# Mutating a nanobody against an ester cyclase

An arginine stands out from a helix of the target, an ester cyclase from Acetobacteraceae, amid mostly uncharged side chains and near a proline-rich loop. All structures and binding outcomes here are computed predictions, not measurements.

Target sequence: MSPAEEANAAAIRAFYAELWEQGDLSRLPALMHEEVAFQGTFGQVMRGHDAFAAYVRSVRLAFSEYRCDVRDLLAQDDRVAARVGFSGRHEAGPFLDFPPTGRNLTWEGVGFFRLEAGRIRHLWVMGDMLGLLGQLKG

Starting nanobody: QWQLVESGGGLVQAGGSLRLSCTASGFNIKYSLVGWYRQTAGNEREWVAFISIFGSPVYADSVKGRFTISRDNAKNTVYLQMNSLKPEDTAVYYCATDNPRKTGHFSWGQGTPVTVSS

Co-folded model of the target and the binder:
Amino acid sequence: MSPAEEANAAAIRAFYAELWEQGDLSRLPALMHEEVAFQGTFGQVMRGHDAFAAYVRSVRLAFSEYRCDVRDLLAQDDRVAARVGFSGRHEAGPFLDFPPTGRNLTWEGVGFFRLEAGRIRHLWVMGDMLGLLGQLKG
Amino acid sequence: QWQLVESGGGLVQAGGSLRLSCTASGFNIKYSLVGWYRQTAGNEREWVAFISIFGSPVYADSVKGRFTISRDNAKNTVYLQMNSLKPEDTAVYYCATDNPRKTGHFSWGQGTPVTVSS
């Protein structure tokens, strides 16, 4: 990998470790552009730091013991693709329109990132929705 | 400083309706998950409804079809329309939001009491 590709890979590992697993939203401006665009499995396109922070807070509220583990990562040019494992106990807030279930959930997702000057500009994510819905339903 | 203020509670006969309001100041409710909880004396707060920035409203089974949660971003307010009220709906109703500064935590309003008489 080039030095720029190595830096981009490190930025995405920090994104998952710091924003998601640690819940440290103070790191958001260093990791993401002010006009970041992101899109989830449901096709919703959201923009900016406030919307992304709200998304992180809503997911983090739903789970205690939230964990996030980068299992595979490829960086090329200004892009990074990551396969990520997630787990947590669904006990406080809603998740995927389910009220708290009390269940321990585990799932994987994939993120495709484009970076500019070492910060995320675009993010597309897809999660294992069938597996998640099966666990949420019981 | 930011805060949540509930209003609209009161005394109502069974079968009646009330609309509760939760108005935020100091932060933008557009970017918040907002929920309603209720509590009777000696019991833990019971979840009633959620509305998020992304998803459809979600309701507890005991209130589905009778209660409707909605958001007015221009007024920075979330509403709970409570129809076909029953004596078992008697409680102090609390508005709650995800804490804008600390993930994994709720911030709460002061509560608004609702009494449903038979």

Numbering runs sequentially along each chain, not by an antibody scheme. The arginine, target R57, forms a salt bridge with binder D98 in CDR3 and a hydrogen bond with the backbone of binder Y31 in CDR1. CDR2 and framework W47 cover the target loop from G93 to P99. Each step mutates the parent sequence, meaning the best binder so far.

## Step 1. S32→Q/V58→L

S32 in CDR1 grazes target R57, while V58 in CDR2 rests on target D97 and P99. What this pair does to predicted binding is reduce it sharply. No reliable pose emerges. Either larger side chain could crowd the interface, but their effects cannot be separated. Both are dropped.

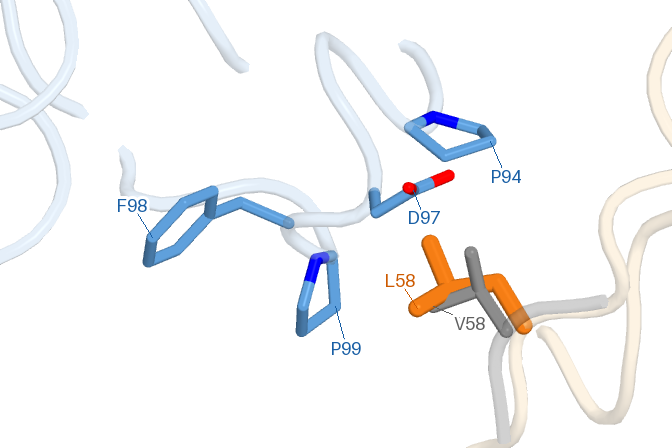
V58→L near target P94, D97, F98 and P99, with the old side chain gray, the new one orange and target residues blue. Each close-up shows one of several predicted models, with close polar atoms joined by dashes; the description keeps to bonds found in a majority of the models.

## Step 2. F50→R

F50 in CDR2 lies against target G93 and P94. Bearing F50→R, the binder is predicted to bind far less strongly. It cannot be placed with confidence, perhaps because a charged group is poorly solvated where a flat ring covered glycine and proline. F50 stays.

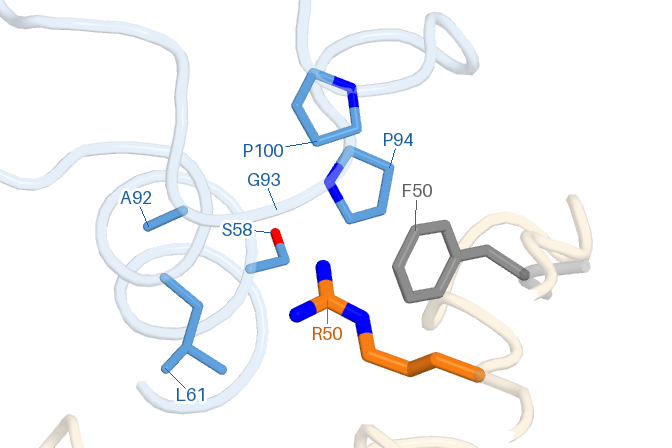
F50→R among target S58, L61, A92, G93, P94 and P100.

## Step 3. L33→V

L33 in CDR1 contacts target P94. All told, the L33→V variant is predicted to bind more strongly. Valine keeps that contact and adds target S58 and L61, while binder F50 reaches target P100 and binder D98 reaches target L61. The shorter side chain probably lets the surfaces settle closer. V33 enters the parent sequence.

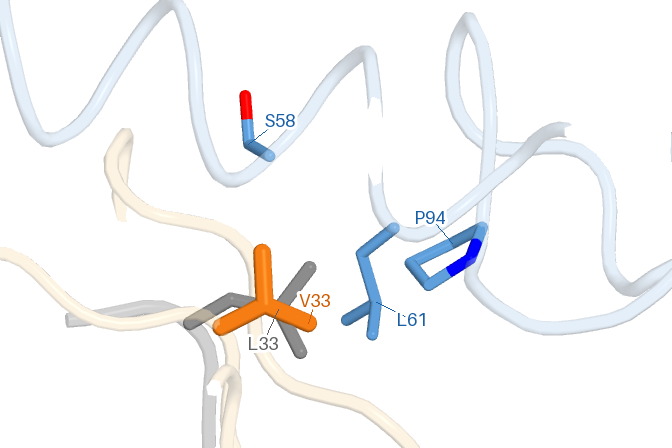
L33→V with target S58, L61 and P94.

## Step 4. D98→L/T103→A

In CDR3, D98 pairs with target R57 and touches L61. T103 contacts target G23 and R60, hydrogen bonding to the G23 backbone. These mutations greatly reduce predicted binding, leaving no dependable pose. Losing the salt bridge is a plausible cause, but the threonine hydroxyl disappears too. Neither mutation is kept.

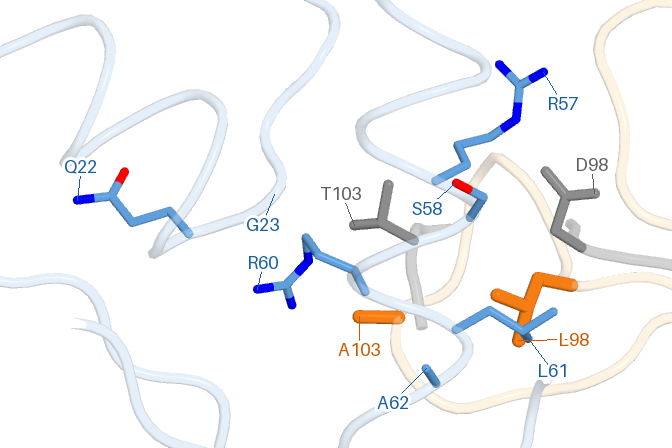
D98→L/T103→A overlaid on the parent's pose, near target G23, R57, R60 and L61.

## Step 5. S56→T

S56 in CDR2 just brushes target D97. Bearing S56→T, the binder has about the same predicted affinity. Threonine sits more fully against that aspartate, but an extra methyl beside a charged residue probably earns little. S56 remains.

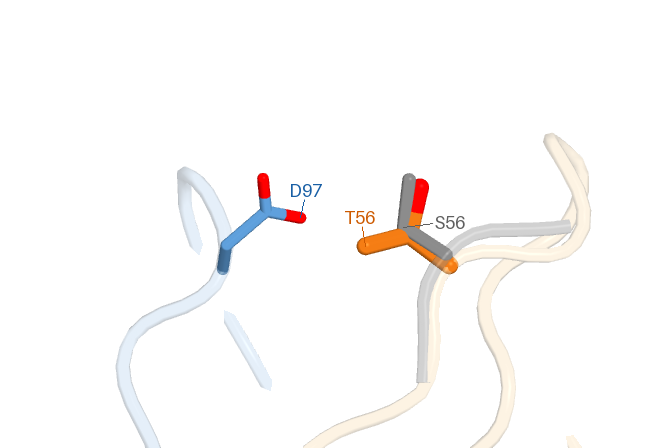
S56→T beside target D97.

## Step 6. Y31→F

Y31 covers target D50, A51 and A54, and its backbone bonds to R57. All told, the Y31→F variant is expected to bind essentially no differently. These contacts all persist, suggesting that the hydroxyl is dispensable. The parent sequence is unchanged.

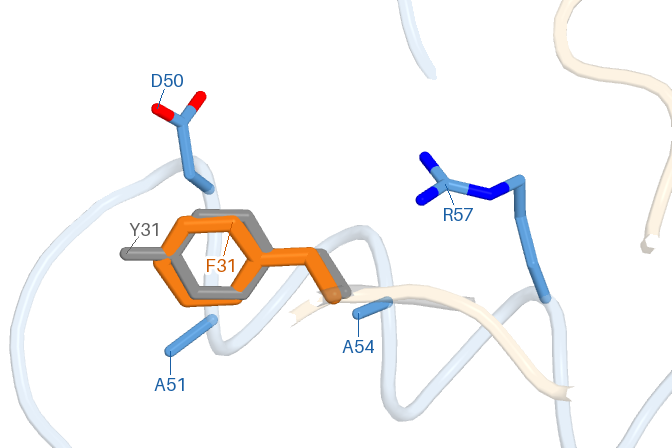
Y31→F with target D50, A51, A54 and R57.

## Step 7. V58→N

Binder V58 lies against target D97 and P99. What V58→N does to predicted binding is reduce it. Asparagine retains the aspartate contact but loses the proline, whose nonpolar ring likely suits valine better than an amide. V58 stays.

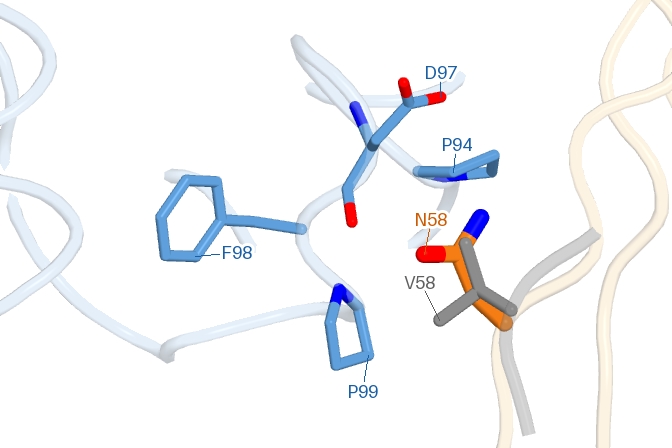
V58→N near target P94, D97, F98 and P99.

## Step 8. Y31→L/H105→K

Y31 spans target D50, A51 and A54, whereas H105 in CDR3 scarcely reaches target L61. Bearing both mutations, the binder is predicted to bind more strongly.

L31 keeps target A54 and the backbone bond to R57, K105 remains peripheral, and binder T103 loses its hydrogen bond to target G23. Leucine may fit the helix more neatly, though neither mutation can be credited alone. Both join the parent sequence.

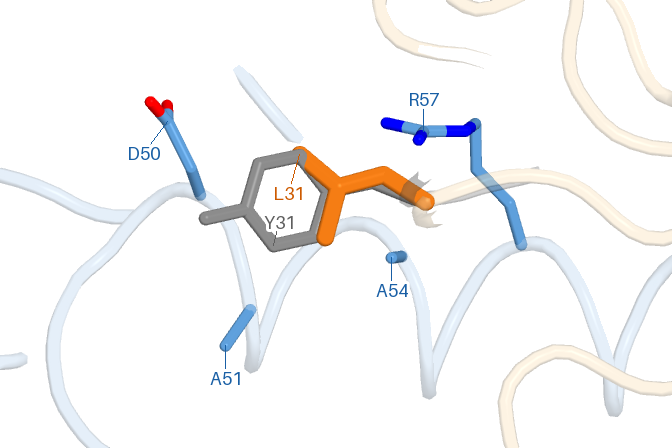
Y31→L with target D50, A51, A54 and R57.

## Step 9. K105→G

K105 only skims target L61. All told, the K105→G variant has roughly the parent's predicted affinity. Glycine is equally marginal, so the lysine side chain appears to add little directly. K105 is retained.

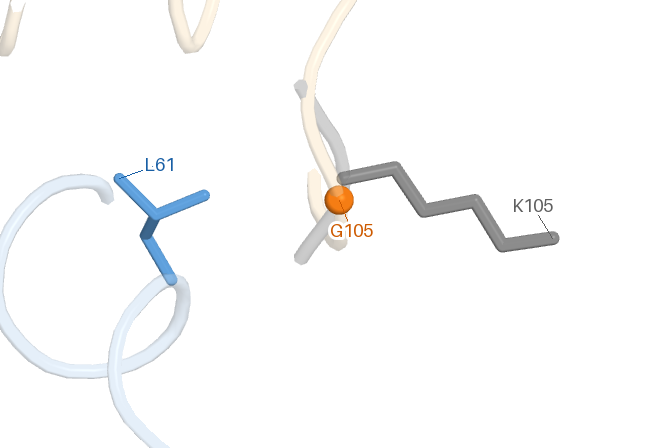
K105→G near target L61.

## Step 10. L31→P

L31 touches target A54 and bonds through its backbone to target R57. What L31→P does to modelled binding is weaken it severely. Proline still meets the alanine, but the hydrogen bond goes, and binder I53 loses target A54. Proline's constrained backbone probably distorts CDR1, outweighing a restored bond from binder T103 to target G23. L31 stays.

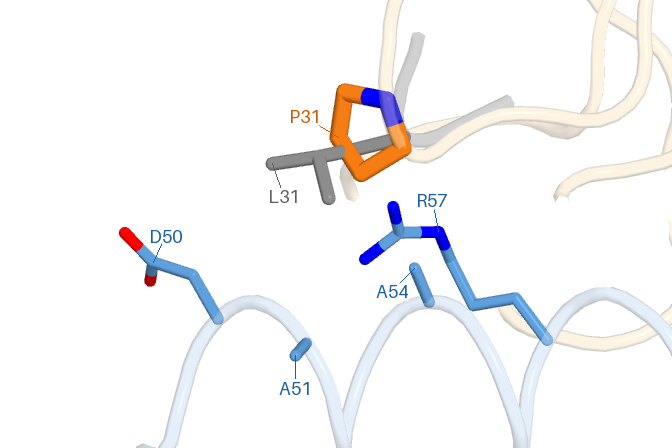
L31→P with target D50, A51, A54 and R57.

## Step 11. F54→H/F106→V

F54 in CDR2 contacts target Q44, M46 and Y55, and F106 in CDR3 contacts target L61 and A92. Bearing this pair, the binder is expected to bind much less strongly.

H54 keeps only target M46, V106 hardly reaches target L61, and binder I53 loses target Y55, although binder T103 regains its hydrogen bond. Reduced nonpolar coverage at either site could be responsible. Both mutations are discarded.

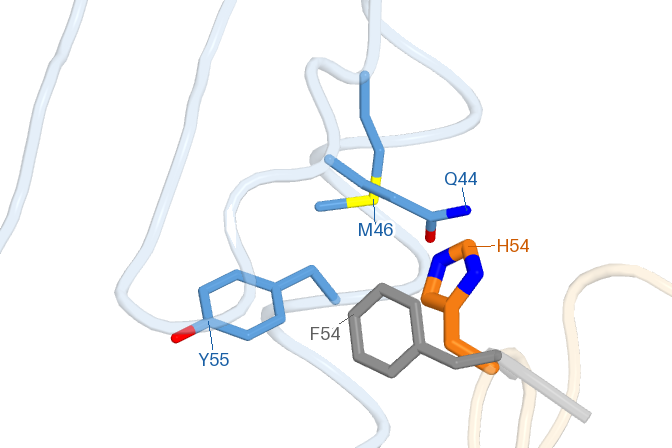
F54→H with target Q44, M46 and Y55.

## Step 12. K105→Y

K105 sits at the fringe of target L61. All told, the K105→Y variant is predicted to bind more weakly. Tyrosine is just as peripheral, and binder T103 recovers its bond to target G23, so the contacts do not explain the decline. K105 remains.

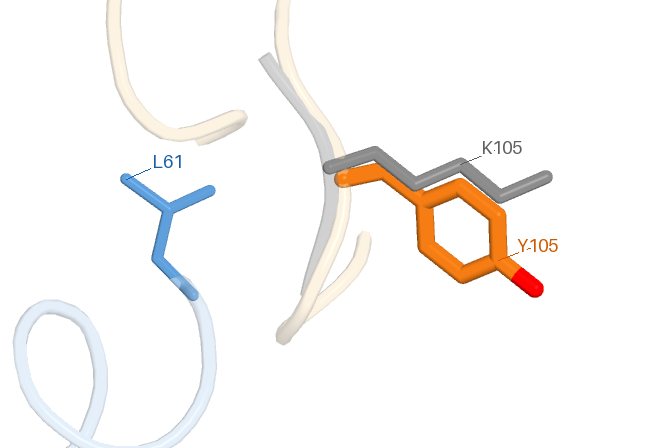
K105→Y near target L61.

## Step 13. I53→L

I53 in CDR2 nestles against target A54, Y55 and S58. Relative to the parent sequence, I53→L reduces predicted binding. Leucine meets the same residues, while binder S52 gains a hydrogen bond to target D97 and binder D98 loses target L61. The altered shape may shift how the binder sits, but the cause is unclear. I53 stays.

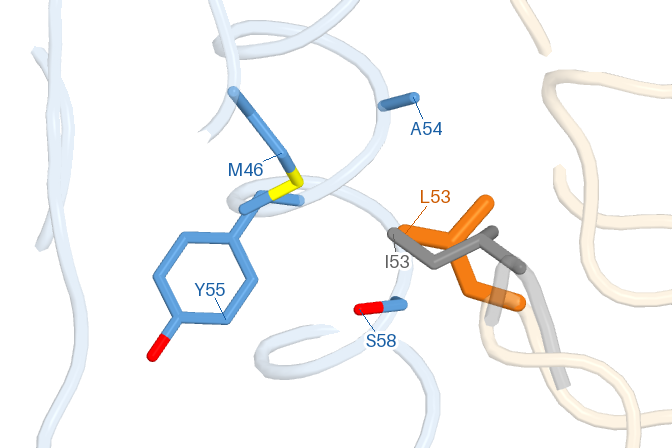
I53→L with target M46, A54, Y55 and S58.

## Step 14. L31→E

L31 rests on target A54, its backbone bonded to target R57. Bearing L31→E, the binder has far lower predicted affinity. The backbone bond survives, but glutamate lies close to target D50, and binder I53 loses target A54. Repulsion between the carboxylates is the likely cost. The mutation is dropped.

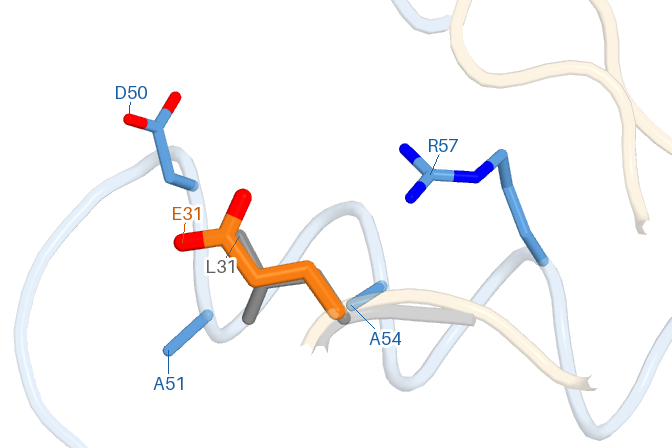
L31→E with target D50, A51, A54 and R57.

## Step 15. I53→F

I53 contacts target A54, Y55 and S58. All told, the I53→F variant is predicted to bind about equally well. Phenylalanine keeps only the alanine, while the backbone of binder S56 gains a hydrogen bond to target D97. Gains and losses may cancel. I53 is retained.

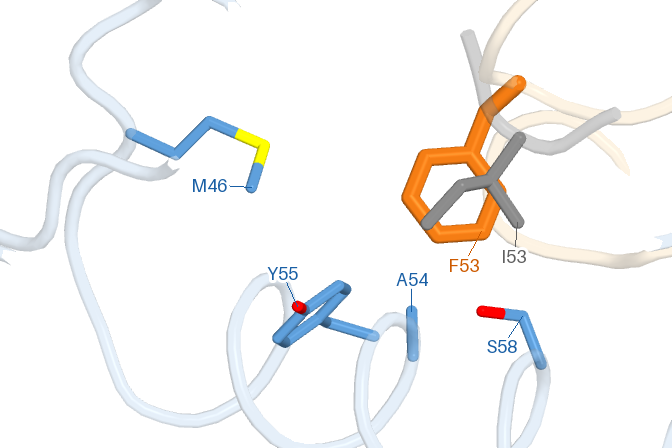
I53→F with target M46, A54, Y55 and S58.

## Step 16. F106→W

F106 leans on target L61 and A92. What F106→W does to predicted binding is improve it. Tryptophan holds the leucine and hydrogen bonds to the backbone of target A92. The indole NH, a donor that phenylalanine lacks, probably accounts for the gain. W106 enters the parent sequence.

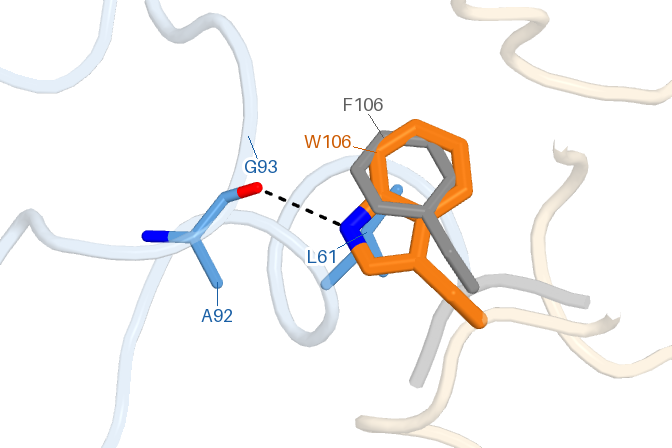
F106→W with target L61, A92 and G93.

## Step 17. S32→H

S32 makes only glancing contact with target R57. Bearing S32→H, the binder is predicted to bind more strongly. Histidine lies against the arginine, while binder T103 gives up its own contact there. The flat ring may suit arginine's broad surface. Glutamine in step 1 offers no clean comparison, since it came with a second mutation. H32 is carried forward.

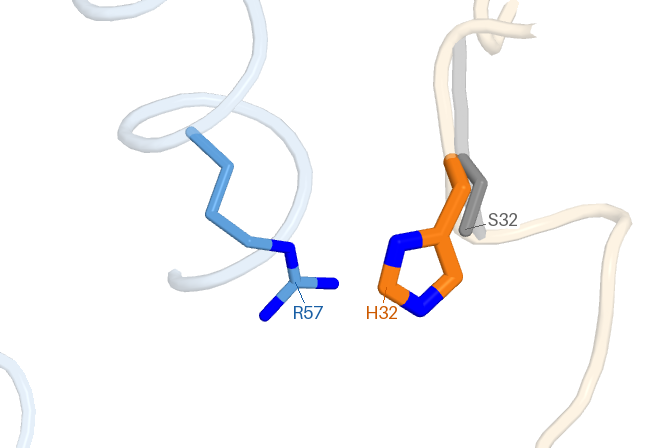
S32→H beside target R57.

## Step 18. K105→F

K105 still just grazes target L61. All told, the K105→F variant is expected to bind much like its parent. Phenylalanine adds no substantial contact, and binder T103 loses target L25. The contacts leave unexplained why this ring is tolerated when tyrosine, in an earlier parent, is not. K105 stays.

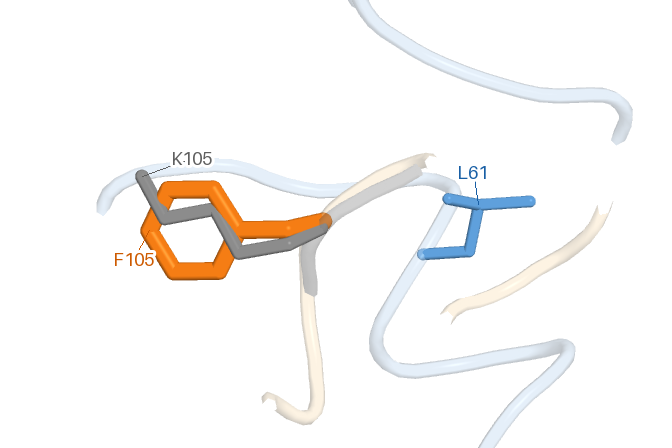
K105→F near target L61.

## The resulting design

The best design carries Y31→L/S32→H/L33→V/H105→K/F106→W. Its interface is modelled with confidence, and its predicted binding is far better than the starting nanobody's.

Final sequence: QWQLVESGGGLVQAGGSLRLSCTASGFNIKLHVVGWYRQTAGNEREWVAFISIFGSPVYADSVKGRFTISRDNAKNTVYLQMNSLKPEDTAVYYCATDNPRKTGKWSWGQGTPVTVSS

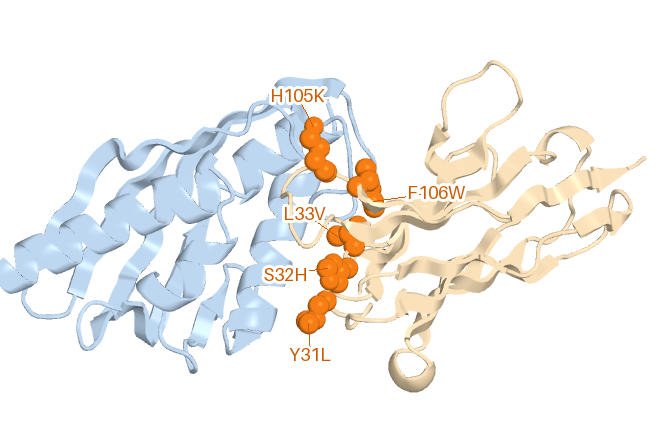
The final complex, with the target pale blue, the binder pale orange and side chains that differ from the start as orange spheres.

## What this target wants

The predictions favor surrounding target R57 with an acid at binder position 98, a histidine at 32 and a backbone hydrogen bond from 31. Position 31 suits leucine or an aromatic ring, position 33 prefers compact valine to leucine, and tryptophan at 106 both covers target L61 and bonds to the A92 backbone.

Nonpolar contacts carry much of the rest: binder W47, F50 and V58 on the proline-rich loop, I53 on the helix, and F54 on target M46. Evidence for binder F54, D98 and T103 comes only from paired mutations, and W47 is untested. Single changes at binder positions 56 and 105 bring no predicted gain.

On the binder, the predictions argue against proline or an acid at 31, arginine at 50, leucine at 53, asparagine at 58 and tyrosine at 105, and against shrinking the rings at 54 and 106 together.